Biochemist: The starting design is a 66-residue minibinder against a DUF1840 domain-containing protein from Comamonadaceae.

Target sequence: MLYKFKSKVASDVIMLEPNGRQILALWGRTGEESLRKGILLAADMPVAISALEEAIAKEEAQRAQAALEAQEKGEDTTPTGVSLRQRATPLLDMARRSMAAGKDITWGV

Starting binder: DDYYEEFRSVFRELEEDLEDFPDSAKQIVYAAFKLISKRGDDDEKELLNFMDMFLTLINYEAQKQQ

The two are predicted to dock like this:
Amino acid sequence: MLYKFKSKVASDVIMLEPNGRQILALWGRTGEESLRKGILLAADMPVAISALEEAIAKEEAQRAQAALEAQEKGEDTTPTGVSLRQRATPLLDMARRSMAAGKDITWGV
Amino acid sequence: DDYYEEFRSVFRELEEDLEDFPDSAKQIVYAAFKLISKRGDDDEKELLNFMDMFLTLINYEAQKQQ
Repeated sequence: MLYKFKSKVASDVIMLEPNGRQILALWGRTGEESLRKGILLAADMPVAISALEEAIAKEEAQRAQAALEAQEKGEDTTPTGVSLRQRATPLLDMARRSMAAGKDITWGV
Repeated sequence: DDYYEEFRSVFRELEEDLEDFPDSAKQIVYAAFKLISKRGDDDEKELLNFMDMFLTLINYEAQKQQ
């Protein structure tokens, strides 16, 4: 199943359901109804953007520490999979455009 | 099996809208179709990782066109 985030001023952002749920949890949306459909108001974009940026920085710090430990053991340090920064960057762009234009972001509607 | 059909459905929908995307995005879509067509019931985790990478790249390409 896929999540699709929409705004009047940006192209849709599409991701797998587990990844969409991760983003919505960062925005305080944890009930099944709010995970299935909802709205992020333009007035709430600054808080939402900060939450994404904090989560990205946390993951990058965790990955950097893990890579250092693997390198010290002579293990493979090649990153695997999509990082949160890579996955969230288009959504950050949508949120910043939406904030500037006074538009909301929606999912499930 | 259900992931495979879900991916094909999403991919087919995106293909219909690809005229607005750069040639690089079109090539990614066609390459993904070939991979899906060749795969049997392979590792579900590997397919999910590919879908995640594919969707992330499509979102990036759409962002560039805004």

How does it sit?

Structural biologist: The binder's third helix lies across the target's Val13 to Leu16 strand and its Val82 to Arg97 stretch, while the first helix meets the target's N-terminus. All structures and effects here come from computation rather than experiment.

Biochemist: Does aspartate in place of the binder's Glu6, with isoleucine in place of Leu14, improve binding?

Structural biologist: No, predicted binding is about level, so neither is kept. The shorter Asp6 still hydrogen-bonds to the backbone of target Met1 but stops packing against it. Leu14 only grazes target Ile14, and its replacement makes no stable contact.

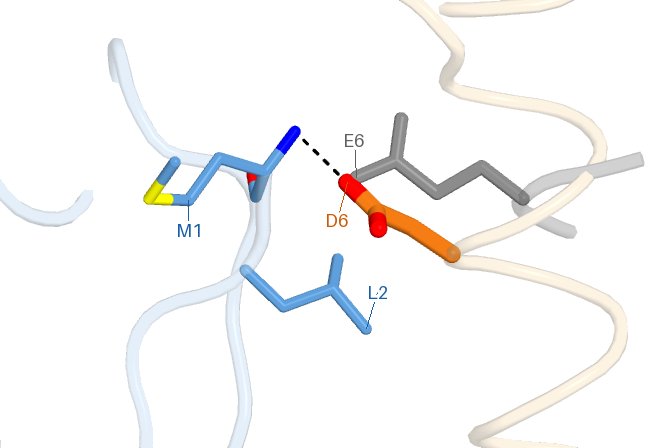
Aspartate in place of Glu6 near target Met1 and Leu2, with the old side chain gray, the new one orange and target residues blue. These views use one predicted model apiece and draw its polar contacts as dashes; the discussion ignores those that don't recur across predictions.

Biochemist: What is the net effect of methionine in place of both Asp17 and Gln63?

Structural biologist: A predicted gain, making this the best design so far. Asp17 had no lasting contact, whereas Met17 lies against target Leu2, Lys4 and Ile14, and its backbone hydrogen-bonds to Lys4. Met63 keeps glutamine's contact with target Asp93 and adds Pro90. Flexible nonpolar chains plausibly suit both patches, though either mutation could be responsible.

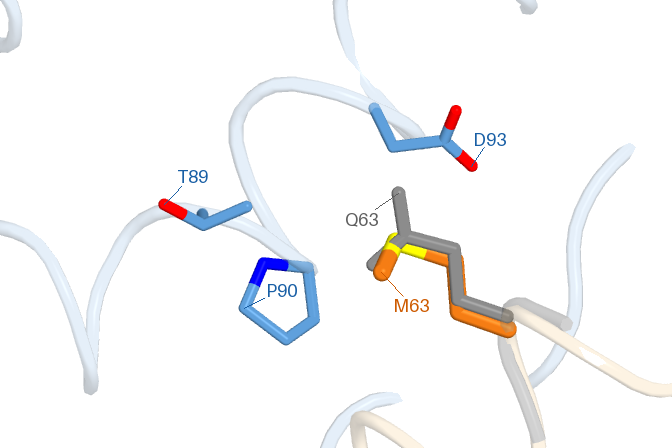
Methionine in place of Gln63, with target Thr89, Pro90 and Asp93.

Biochemist: Suppose I claim that leucine in place of both Val10 and Ala62 makes a better binder. Do you agree?

Structural biologist: Yes, it is predicted to bind better, and both carry forward. Valine touched target Leu2, and the longer Leu10 reaches Met1 too, perhaps covering more greasy surface. Position 62 keeps its backbone hydrogen bond to target Ser11. Their separate contributions are unknown.

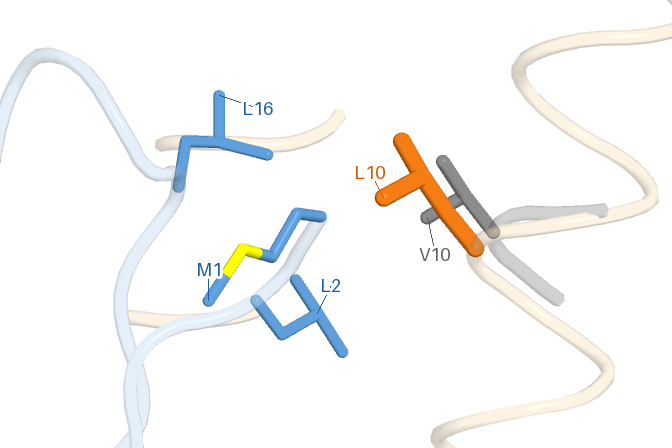
Leucine in place of Val10, with target Met1, Leu2 and Leu16.

Biochemist: With valine in place of Leu48 and lysine in place of Leu62, does it hold on as well?

Structural biologist: No, it holds less well in the model. Either residue at 48 just brushes target Leu16. Lys62 rests against target Ser11 without the backbone hydrogen bond, and the binder's Leu10 and Leu55 lose target Met1 and Leu2, respectively.

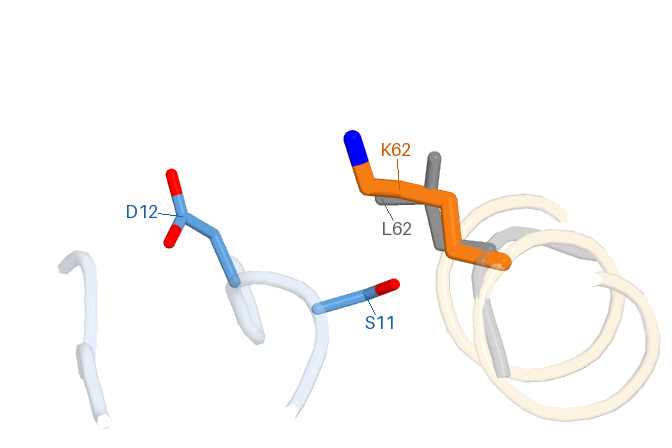
Lysine in place of Leu62, with target Ser11 and Asp12.

Biochemist: Should I prioritize valine in place of Leu48 with serine in place of Asn59?

Structural biologist: No, predicted binding falls. Val48 again makes only glancing contact. Serine keeps asparagine's hydrogen bond to the target's Ile14 backbone but no longer packs against that residue. It may be too short, although Val48 appears in both weaker variants and could share the blame.

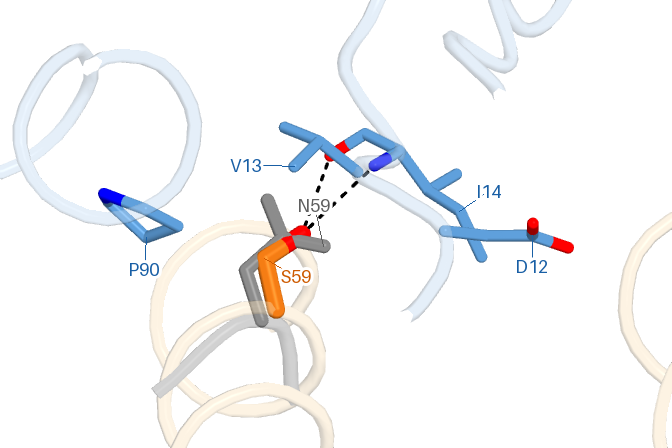
Serine in place of Asn59, with target Asp12, Val13, Ile14 and Pro90.

Biochemist: Is phenylalanine in place of Glu13, with isoleucine in place of Met53, an improvement?

Structural biologist: No, a predicted regression. Glu13 hydrogen-bonds to the backbone of target Leu2. The ring cannot, and settles against target Lys4 and Ile14 instead. Ile53 meets target Val82 more fully than methionine did, apparently without compensating.

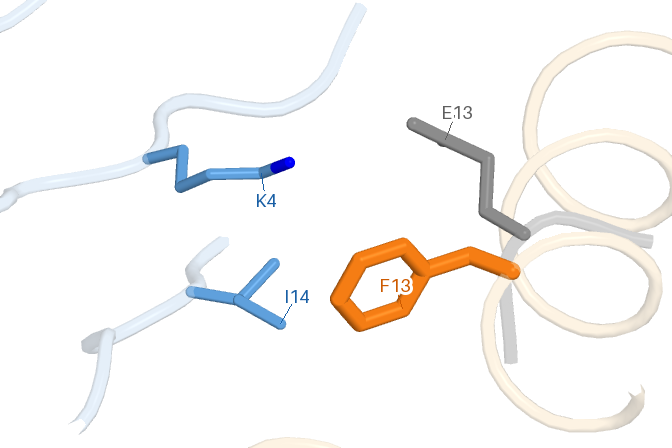
Phenylalanine in place of Glu13, with target Lys4 and Ile14 and the old binder overlaid on the new pose.

Biochemist: What follows overall from phenylalanine in place of Leu48 and proline in place of Thr56?

Structural biologist: A net loss in computed binding. Phe48 gains packing on target Leu16 and Pro18, but Pro56 keeps only Val82 of threonine's target partners, losing Gln86. Proline lacks the backbone NH a helix needs, which may explain why the binder's nearby Asp52, Leu55 and Tyr60 also lose contacts.

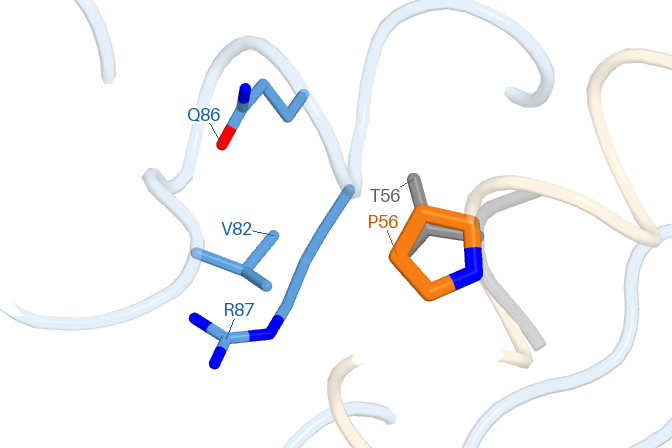
Proline in place of Thr56, with target Val82, Gln86 and Arg87.

Biochemist: Isoleucine in place of Tyr60 and serine in place of Leu62 make a better binder: agree or disagree?

Structural biologist: Disagree, it is predicted to bind worse. Tyrosine spans target Gln86, Thr89 and Pro90 and hydrogen-bonds to the Gln86 backbone, while isoleucine reaches only Pro90. Ser62 preserves the backbone bond to target Ser11, so losing tyrosine is the likelier cause.

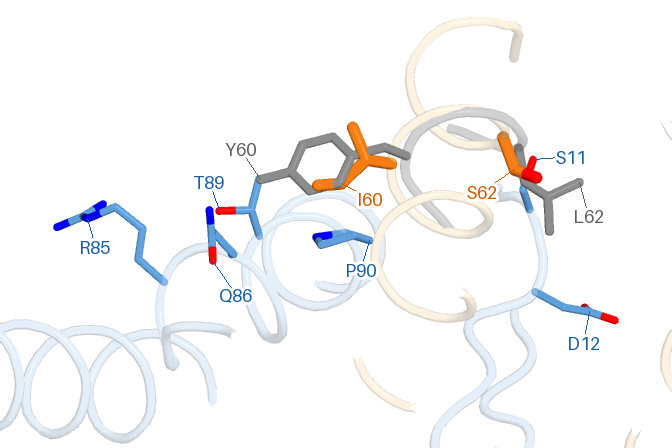
Isoleucine in place of Tyr60 and serine in place of Leu62, with target Ser11, Asp12, Arg85, Gln86, Thr89 and Pro90.

Biochemist: Does the grip survive phenylalanine in place of Leu10?

Structural biologist: Yes, the modelled grip is about as good, and leucine stays. The ring keeps target Leu2 and trades Met1 for Leu16, seemingly an even exchange of nonpolar partners.

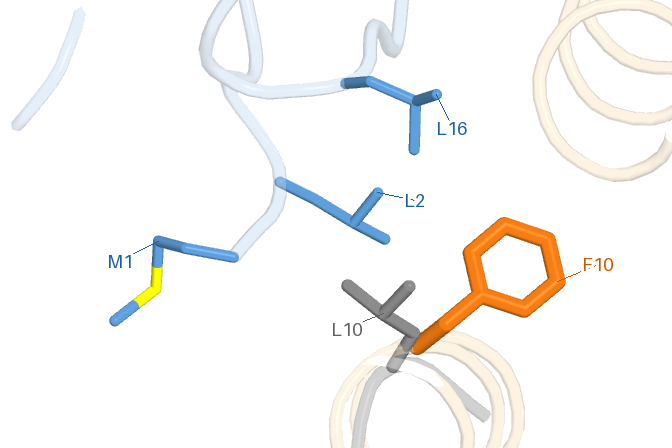
Phenylalanine in place of Leu10, with target Met1, Leu2 and Leu16.

Biochemist: Is phenylalanine in place of Glu13, on its own, worth prioritizing?

Structural biologist: No, predicted binding falls sharply. The hydrogen bond to target Leu2 disappears, the ring finds no consistent partner, and the binder's Leu10, Met17 and Leu55 shed contacts. Glutamate probably anchors the first helix to the target's strand.

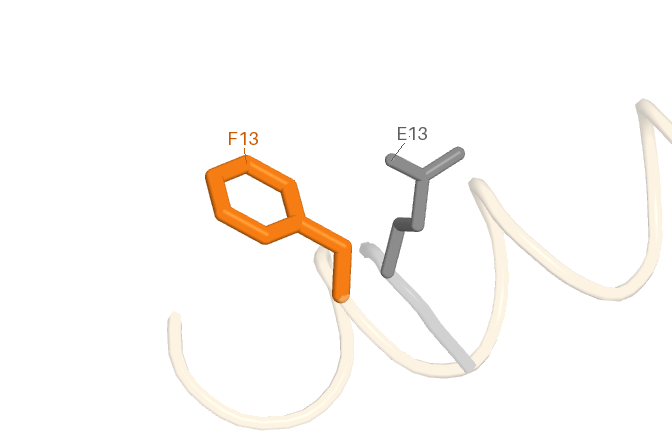
Phenylalanine in place of Glu13, with the old binder overlaid on the new pose.

Biochemist: Does binding improve with valine in place of Met51, phenylalanine in place of Asn59 and asparagine in place of Leu62?

Structural biologist: No, it is predicted to be far worse. The original residues touch target Leu16, Ile14 and Ser11, respectively, but the variant cannot be placed reliably. A ring at 59 might crowd the strand and cannot make asparagine's hydrogen bond, though no mutation is isolated.

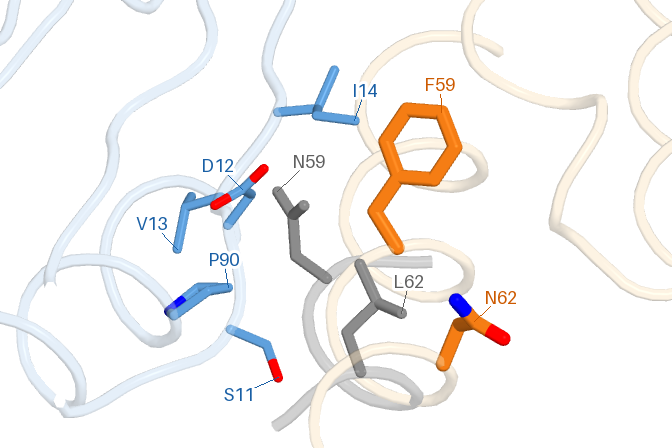
Phenylalanine in place of Asn59 and asparagine in place of Leu62, with target Ser11, Asp12, Val13, Ile14 and Pro90.

Biochemist: And the net effect of isoleucine in place of Leu55?

Structural biologist: A computed gain, giving a new best design so far. Isoleucine keeps target Ile14 and Leu16 but gives up Leu2 and Met15. Meanwhile the binder's Leu10, Glu13 and Met17 pick up target Leu16, Met1 and Leu2, respectively. The different branching may let the first helix settle closer.

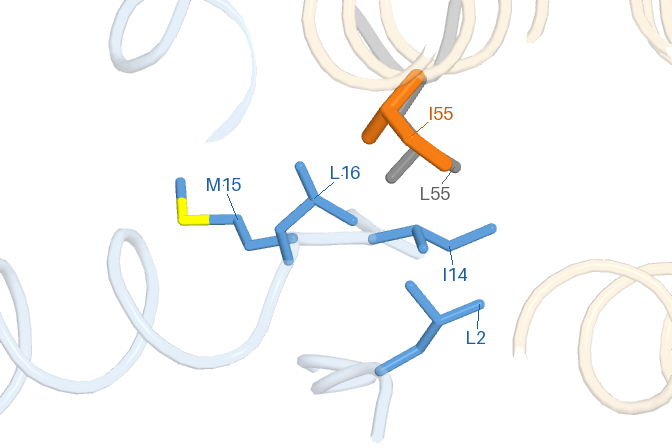
Isoleucine in place of Leu55, with target Leu2, Ile14, Met15 and Leu16.

Biochemist: Would you agree that phenylalanine in place of Glu13, with glutamine in place of Thr56, binds better?

Structural biologist: No, it binds far worse in the prediction. Phe13 touches target Leu2 and Lys4 but again lacks the hydrogen bond, and the binder's Leu10 and Leu14 lose contacts. Gln56 swaps target Gln86 for Arg87. Since Phe13 alone was so costly, glutamine's effect is unclear.

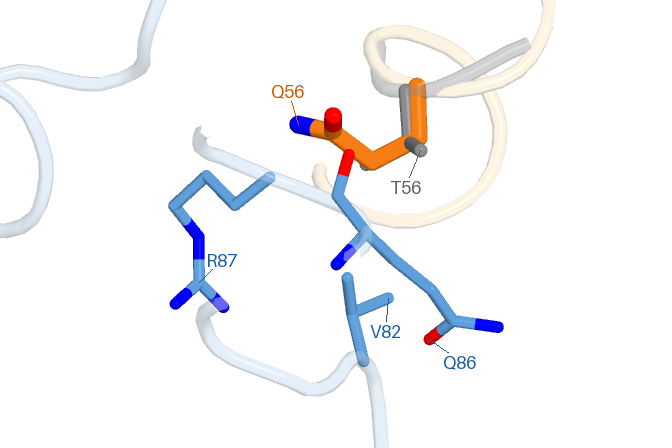
Glutamine in place of Thr56, with target Val82, Gln86 and Arg87.

Biochemist: Does it hold on as well with lysine in place of Glu13 and alanine in place of Asp52?

Structural biologist: No, the predicted hold is much weaker, and no trustworthy binding position emerges. Alanine cannot reproduce Asp52's salt bridge to target Arg87 or its hydrogen bond to Asn19. Lysine removes the presumed anchor at 13 and could repel target Lys4. Either change might suffice.

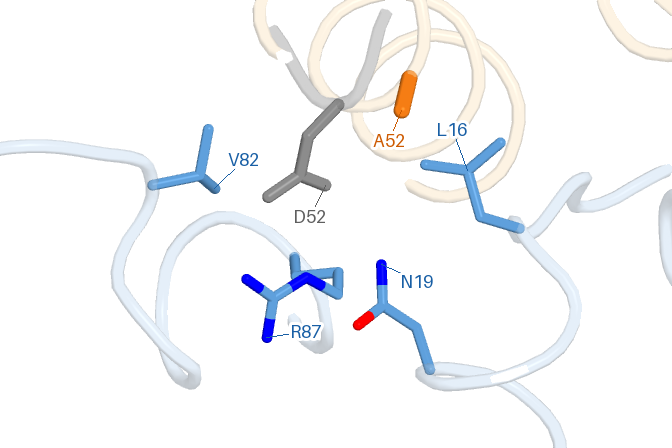
Alanine in place of Asp52, overlaid on the earlier pose, with target Leu16, Asn19, Val82 and Arg87.

Biochemist: Should I prioritize glutamate in place of Asp23, tyrosine in place of Phe33 and asparagine in place of Gln66?

Structural biologist: Yes, predicted binding rises, and all three are kept. Positions 23 and 33 stay off the interface. Asn66 retains hydrogen bonds to target Ser11 and Asp93 while shifting its packing from Ser11 to Ala10. The binder's Met63 gains target Thr89, and its Tyr60 stops packing on target Gln86. These small shifts don't clearly explain the gain.

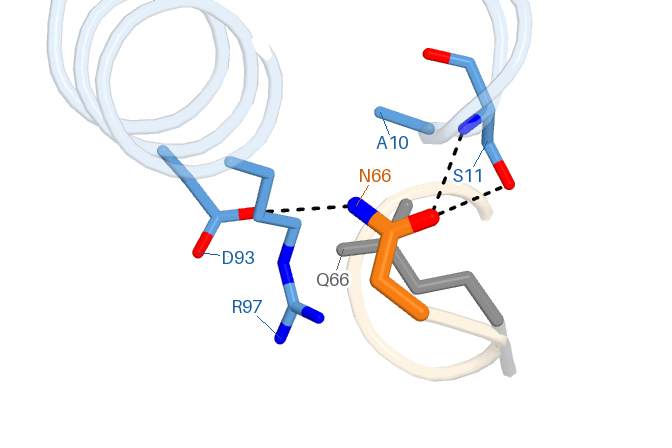
Asparagine in place of Gln66, with target Ala10, Ser11, Asp93 and Arg97.

Biochemist: Is isoleucine in place of Met51 an improvement?

Structural biologist: No, computed binding declines. Both side chains lie against target Leu16, so the contacts offer no explanation. Methionine's flexibility may simply fit better.

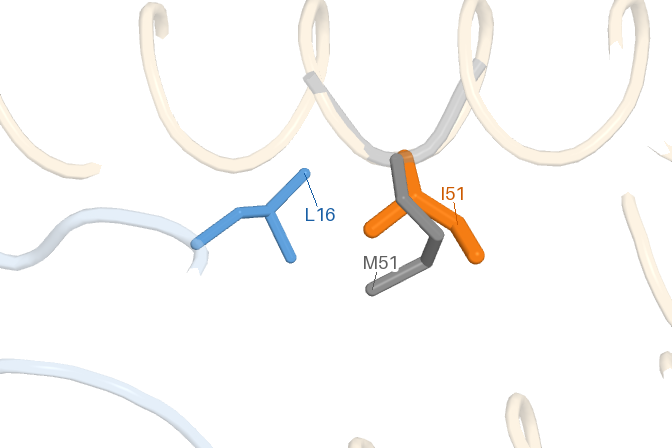
Isoleucine in place of Met51, with target Leu16.

Biochemist: What is the net effect of proline in place of Asp2 and glutamine in place of Asn66?

Structural biologist: Essentially none is predicted, so neither is adopted. The binder's position 2 stays clear of the target. Gln66 makes the same hydrogen bonds and returns from target Ala10 to Ser11, while the binder's Met63 loses target Thr89. Either amide seems to serve.

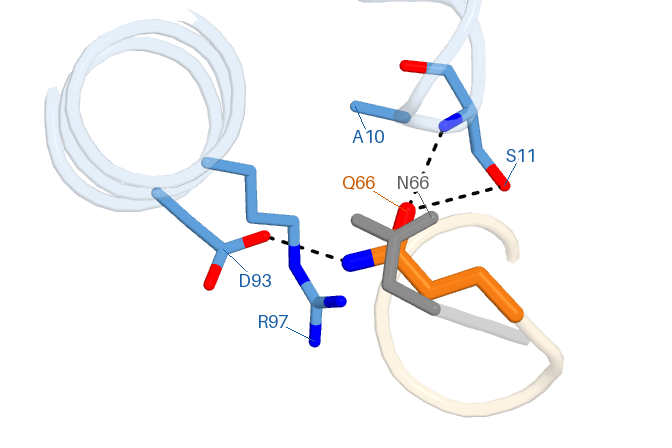
Glutamine in place of Asn66, with target Ala10, Ser11, Asp93 and Arg97.

Biochemist: Which design is best overall?

Structural biologist: The one combining Leu10, Met17, Glu23, Tyr33, Ile55, Leu62, Met63 and Asn66. It is predicted to bind far better than the start, with a confidently modelled interface.

Final binder: DDYYEEFRSLFRELEEMLEDFPESAKQIVYAAYKLISKRGDDDEKELLNFMDMFITLINYELMKQN

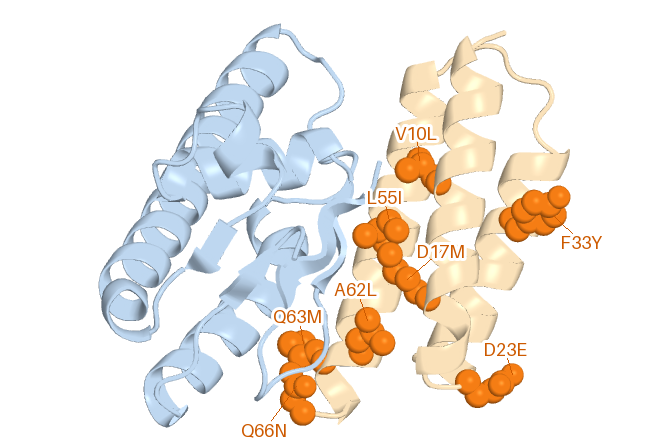
The final complex, with the target pale blue, the binder pale orange and side chains differing from the start as orange spheres.

Biochemist: So what does this target want?

Structural biologist: The predictions favor nonpolar cover over the target's N-terminus and its Ile14 and Leu16, supplied by the binder's leucine or phenylalanine at 10, methionine at 17 and 51, and isoleucine at 55. Toward target Val82 to Asp93, they favor the binder's Thr56, Tyr60 and Met63.

Around that packing, they favor binder groups that hydrogen-bond to the target's backbone: Glu13 to Leu2, Asn59 to Ile14, Tyr60 to Gln86, and an amide at 66 to Ser11. The binder's Asp52 supplies the acid for target Arg87.

The clearest things to avoid are phenylalanine at 13 and isoleucine at 51. Proline at 56, valine at 48, and replacing Asp52, Asn59 or Tyr60 also look unfavorable, though that evidence comes only from combined mutations.